A binder for this site has to cover a patch of greasy side chains while accommodating the charged and polar groups around it. The target is large ribosomal subunit protein eL13 from Sulfurisphaera tokodaii, and the starting design is a helical minibinder of 86 residues.

Target sequence: MVEPIVKRPHYRFEIRKKDTKIGKGFSLKELKESGFSVQEAKKLRVRIDKRRKTSYPENVEVLKKLKEQLQQKKQAQ

Starting binder: HNHHYEEELEQEAIEALMHMHYVSIMAVRELKKKGAKDAVARVNKIADDADLAANNAQSYKEQISIYDDATQDVIMIAEAVLDADQ

Structure prediction before any mutation:
């Protein structure tokens, strides 16, 4: 088991799962902009925050990377 | 139910993938502000290599380890460079 990232005084950035802007989940706008359907996200148990209306470009990019990785697994099989 | 345990590991692997890419994106953003082009290239290579290794992984546990290790490497590179004067 990999140890969690130990909290440090982060004067540049703090990098933990709970401290990311994807905290409660991705917005519907972020899913749409990344090309994810809500059905796909639910199958993968990706968290969705239906209340949040913002779209952060870093979150969209993360979802695109996830989609690319899933597509490569389908091709390699 | 081995099926339920496997779904939990799959979810954990997806979260590790997303966390590693988020960390890498944020690190690259800060490294670019510093003009640390070599560090940016190193971070991007770590992220790409992690995705390639994960494609060849035999289990979700292996995928989780790959992404968590890559996350630590990215943090180490970013903190080492961002703490240095330029």
């Amino acid at each position: 088991m990999v140890e969690p990232i130990v909290k440090r005084p982060h004067y540049r950035f703090e990098i933990r799962k709970k401290d990311t802007k994807i905290g409660k989940g991705f917005s519907l706008k972020e899913l749409k902009e990344s090309g994810f359907s809500v059905q796909e996200a639910k199958k993968l148990r990706v968290r969705i925050d239906k209340r949040r209306k913002t779209s952060y470009p870093e979150n969209v990019e993360v979802l695109k990377k996830l989609k690319e990785q899933l597509q490569q697994k389908k091709q390699a099989q | 139910h081995n099926h339920h345990y496997e779904e939990e590991l799959e979810q954990e692997a997806i979260e590790a993938l997303m966390h590693m890419h988020y960390v890498s994106i944020m690190a690259v953003r800060e490294l670019k502000k510093k003009g640390a082009k070599d560090a940016v290239a190193r971070v991007n290579k770590i992220a790409d290599d992690a995705d390639l290794a994960a494609n060849n992984a035999q289990s979700y546990k292996e995928q989780i380890s790959i992404y968590d290790d890559a996350t630590q490497d990215v943090i180490m590179i970013a903190e080492a460079v961002l703490d240095a004067d330029q």

All structures and binding effects here are computed, not measured, and may be mistaken.

The binder's first helix lays Ile14, Leu17, Met18 and Tyr22 across the target's Phe26, Leu44, Val62 and Leu66. Each round makes one or more swaps in the parent, the best design so far. Residues belong to the binder unless marked as the target's.

We begin with His19→Glu, Asn55→Ser and Glu79→Gln, in helices 1, 2 and 3 respectively. Predicted outcome: loss of affinity. Position 19 trades packing against target Arg16 and Lys17 for a salt bridge to target Lys21. The shorter Ser55 gives up hydrogen bonds to target Gln69 and Gln72, while Gln79 gains one to the backbone of target His10. No single swap can be blamed, and the parent stays.

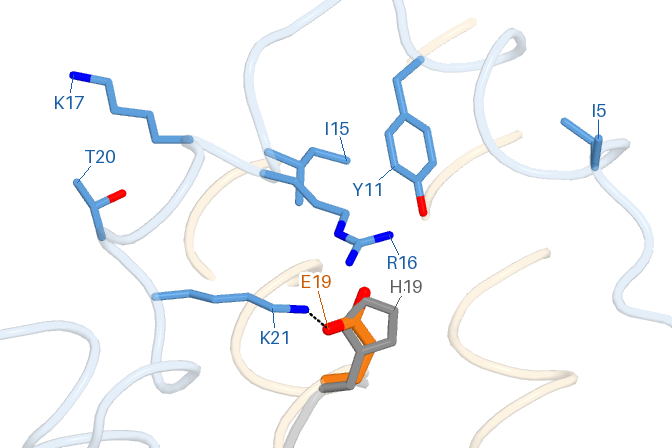
His19→Glu near target Arg16, Lys17 and Lys21, with the old side chain gray, the new one orange and target residues blue. Here and below, any dashes link polar atoms that lie close in one sampled model; a bond that most other predictions lack is treated as absent in the text.

For Leu17→Tyr in helix 1, the predicted outcome is a large loss of target engagement. Leucine rests against target Leu66 and Gln69, whereas the tyrosine variant cannot be placed reliably on the target. The ring may be too bulky for this spot, though there are no dependable contacts to confirm it. Leucine is kept.

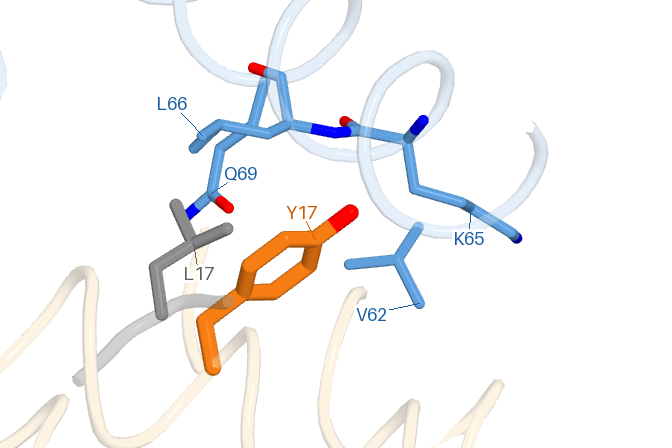
Leu17→Tyr with target Val62, Lys65, Leu66 and Gln69.

Per the model, Gln63→Glu in helix 3 probably does not alter affinity. Glutamine only grazes target Lys73, and glutamate forms a salt bridge with it as the binder shifts. Exposed charge pairs must compete with water, which may explain the lack of benefit. The parent stands.

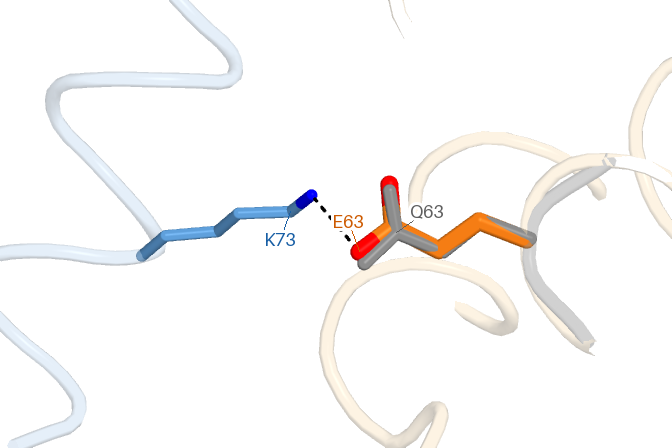
Gln63→Glu beside target Lys73, with the old binder overlaid on the new pose.

Next comes His19→Asp. Predicted outcome: essentially unchanged affinity. Histidine lies against target Arg16 and Lys17, while aspartate forms salt bridges with target Arg8 and Lys17. Elsewhere, Glu15 loses its bridge to target Arg47, and Gln11 its hydrogen bond to the backbone of target Arg45. The gains and losses may cancel, and the swap is dropped.

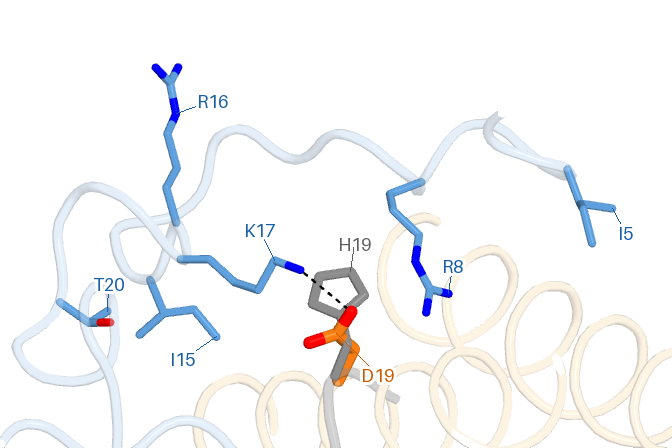
His19→Asp with target Arg8, Arg16 and Lys17.

The computed outcome of Glu79→Lys is a slight improvement in engagement. Glutamate has no lasting partner, but lysine leans on target Tyr11. The binder shifts, bringing Met26 onto target Phe13 and Ile75 onto target His10, although Glu15 loses its salt bridge. Either the new packing or the removal of a negative charge could be helping. This design becomes the parent.

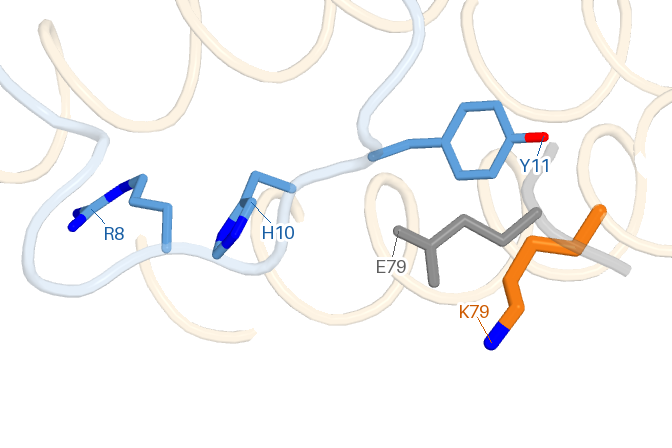
Glu79→Lys with target Arg8, His10 and Tyr11.

According to the model, combining Lys61→Glu, Gln63→Ser and Lys79→His in helix 3 probably leaves affinity as it is. Position 61 stays out of steady contact, and Ser63 preserves the hydrogen bond that Gln63 now makes to target Lys73. His79 reaches beyond lysine's lone partner, packing and hydrogen bonding along the target backbone from His10 to Phe13. Losses elsewhere, including Tyr67's hydrogen bond to target Gln69, may offset this. The parent is retained.

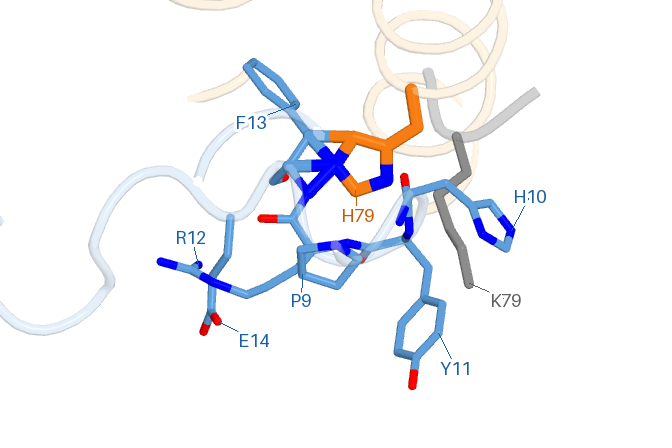
Lys79→His alongside the target stretch from Pro9 to Glu14.

The following round tries Lys79→Arg. Predicted outcome: no appreciable change in affinity. Arginine keeps the contact with target Tyr11 and adds a hydrogen bond to the backbone of target Phe13, while Ile75 leaves target Histidine 10. Extra backbone bonds from position 79 seem to buy little, and lysine stays.

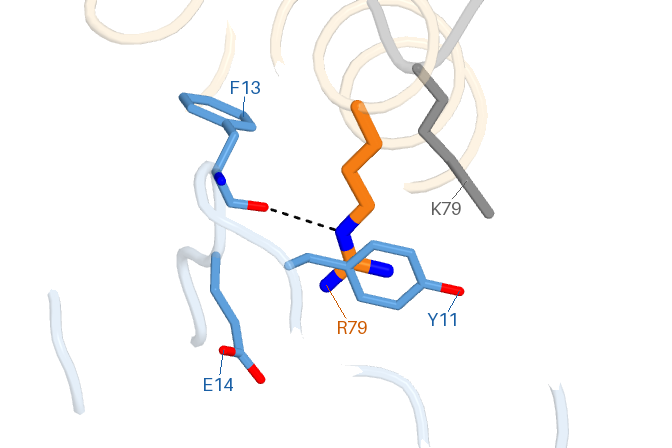
Lys79→Arg with target Tyr11, Phe13 and Glu14.

With His19→Met, the modelled outcome is a loss of engagement. In this parent, histidine touches target Arg8 and hydrogen bonds to the backbone of target Pro9. Methionine's side chain cannot donate that bond and finds no steady partner, and the binder moves, losing the Met26 and Ile75 contacts that came with Lys79. Since aspartate is tolerated in the starting design, polarity may matter here. Histidine remains.

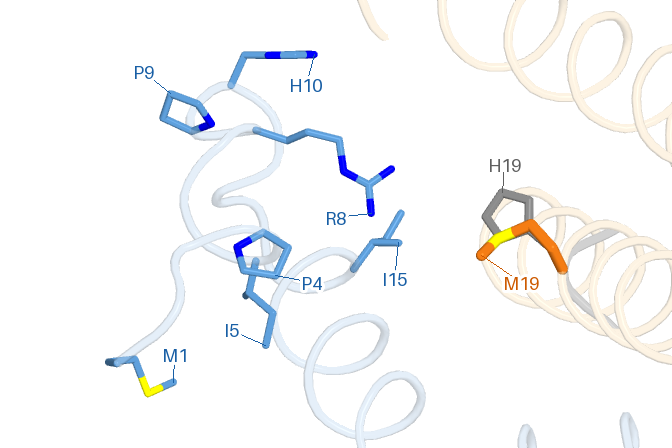
His19→Met with target Arg8, Pro9 and His10.

Per the model, Asn55→Leu, Gln72→Arg and Ile75→Lys together probably boost affinity. Asn55's hydrogen bonds give way to leucine packing against target Gln69, Gln72 and Lys73. These polar residues have hydrocarbon stems that a nonpolar side chain can cover. On helix 3, position 72 loses its faint touch on target Pro9, and position 75 withdraws from target Pro9, His10 and Tyr11. Leu55 is a plausible contributor, but no variant isolates it. All three swaps pass into the new parent.

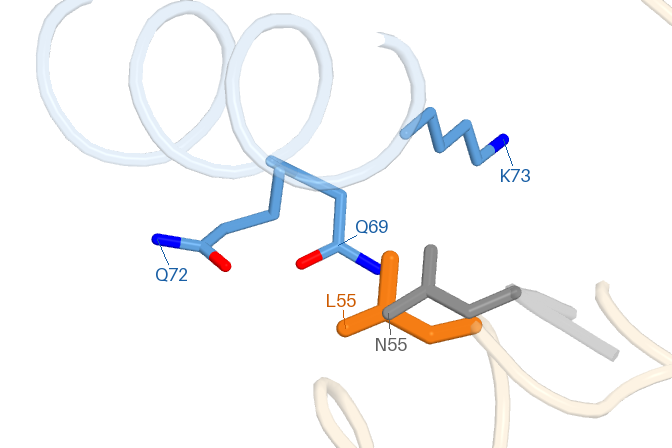
Asn55→Leu with target Gln69, Gln72 and Lys73.

Now consider Glu15→Gln in helix 1. Predicted outcome: about the same affinity. Glutamate by now only skims target Arg12, and glutamine is similarly marginal against target Arg45. With no salt bridge at stake, the charge appears dispensable. The parent is unchanged.

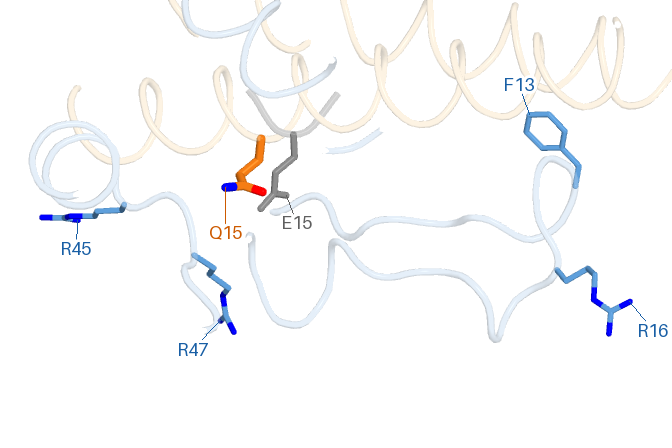
Glu15→Gln with target Phe13, Arg16, Arg45 and Arg47.

The expected outcome of Met26→Arg, Arg29→Lys and Ala54→Glu is little change in engagement. Arg26 keeps methionine's contact with target Glu58 and adds target Ile15, while Lys29 preserves the salt bridge to that same glutamate. On helix 2, where alanine hardly reaches the target, Glu54 bonds to target Gln69 and Lys73. However, Leu55, Gln63 and Tyr67 each lose a contact with that pair, suggesting that partners are merely redistributed. None of the swaps is kept.

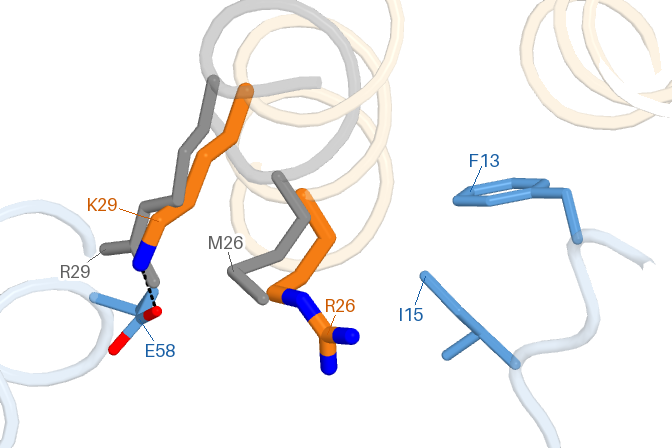
Met26→Arg and Arg29→Lys with target Phe13, Ile15 and Glu58.

The model suggests that Glu12→Asp, Leu17→Ile and Arg29→Tyr, all in helix 1, probably leave affinity unaltered. Positions 12 and 29 surrender their salt bridges to target Arg8 and Glu58 respectively, so neither bridge seems essential. Ile17 loses target Gln69 but still meets target Leu66, perhaps because it matches leucine in size and greasiness. The parent carries on.

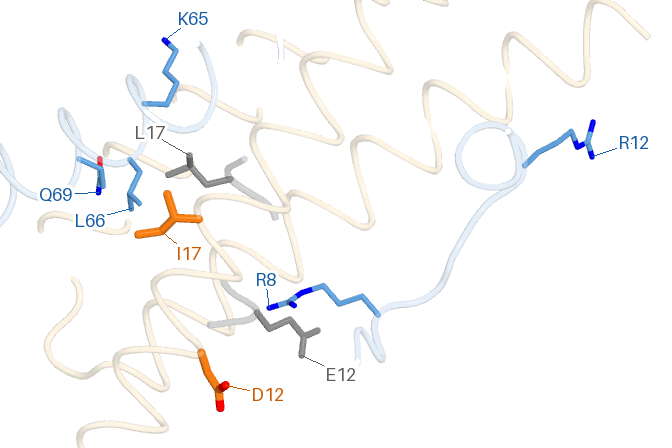
Leu17→Ile and Glu12→Asp with target Arg8, Leu66 and Gln69.

Another round brings Gln11→His in helix 1. Predicted outcome: a slight gain of affinity. Both side chains lie against target Arg45, but the binder resettles and Glu8 gains a salt bridge to that arginine. A flat ring can sit well against arginine's planar tip, although the benefit may instead come through Glu8. His11 joins the parent.

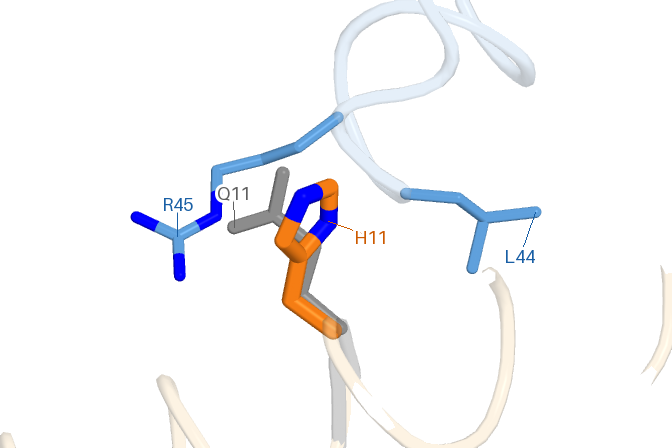
Gln11→His beside target Leu44 and Arg45, with the old binder overlaid on the new pose.

For Tyr22→Met, the computed outcome is weaker engagement. Tyrosine spans target Phe13, Glu58 and Val62. Methionine keeps the valine but otherwise turns to target Ile15, Ile22 and Phe26, and Met26 also parts from target Glu58. A rigid ring with a polar tip may suit this mixed surface better than a flexible chain does. Tyrosine stays.

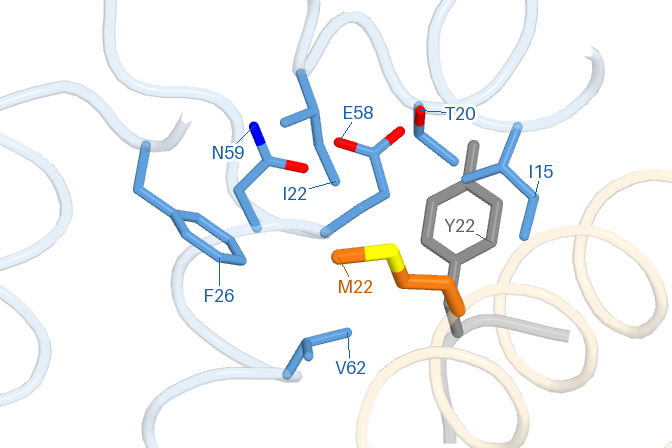
Tyr22→Met with target Ile15, Ile22, Phe26, Glu58 and Val62.

Per the model, His19→Gln, His21→Ile and Lys75→Val probably lower affinity. Positions 19 and 75, both without steady partners in this parent, now reach target Phe13. Ile21 adds target Val62 and Leu66 to histidine's contact with target Lys65. Meanwhile Ile14 lifts off target Leu44 and Leu66, and Met18 off target Val62. Disturbed central packing may outweigh the additions, though the swaps cannot be judged separately. They are set aside.

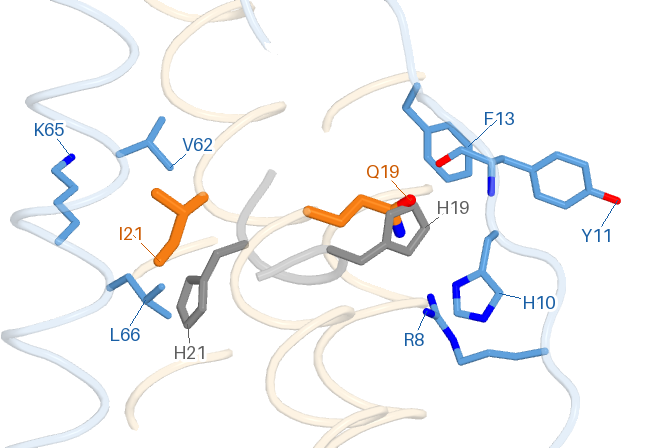
His21→Ile and His19→Gln with target Phe13, Val62, Lys65 and Leu66.

The best design is therefore the parent carrying Gln11→His, Asn55→Leu, Gln72→Arg, Ile75→Lys and Glu79→Lys. It is predicted to bind far better than the start, with a confidently modelled interface.

Final binder: HNHHYEEELEHEAIEALMHMHYVSIMAVRELKKKGAKDAVARVNKIADDADLAALNAQSYKEQISIYDDATRDVKMIAKAVLDADQ

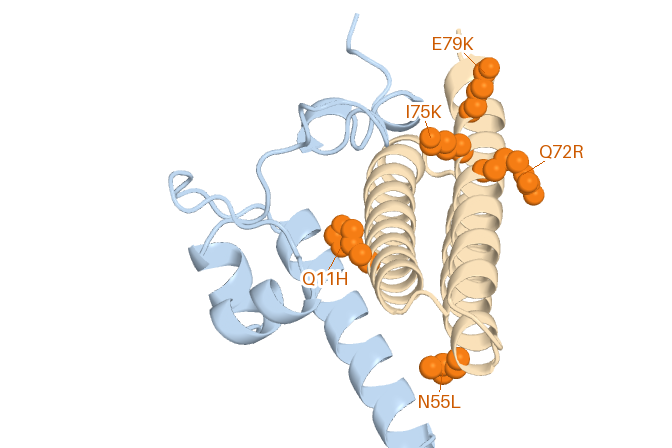
The final complex, with the target pale blue, the binder pale orange and side chains that differ from the start as orange spheres.

For this target, the predictions favor a first helix that keeps nonpolar Ile14, Leu17 and Met18 seated on the target's Phe26, Leu44, Val62 and Leu66. They prefer a leucine-sized aliphatic residue at 17 and tyrosine over methionine at 22. Around that center, they modestly favor His11, accompanied by acidic Glu8, at target Arg45. Lysine at 79 has a slight edge over glutamate, though it has no steady contact in the final complex. Leu55 against target Gln69, Gln72 and Lys73 is favored as part of a set with Arg72 and Lys75, while Asp51, Gln63 and Tyr67 supply hydrogen bonds to the same target helix.

The predictions argue against tyrosine at 17, methionine at 19, and combinations that pull Ile14 and Met18 from their partners. Extra salt bridges and hydrogen bonds at the rim often bring no expected gain, so weigh each new contact against what the rest of the binder gives up.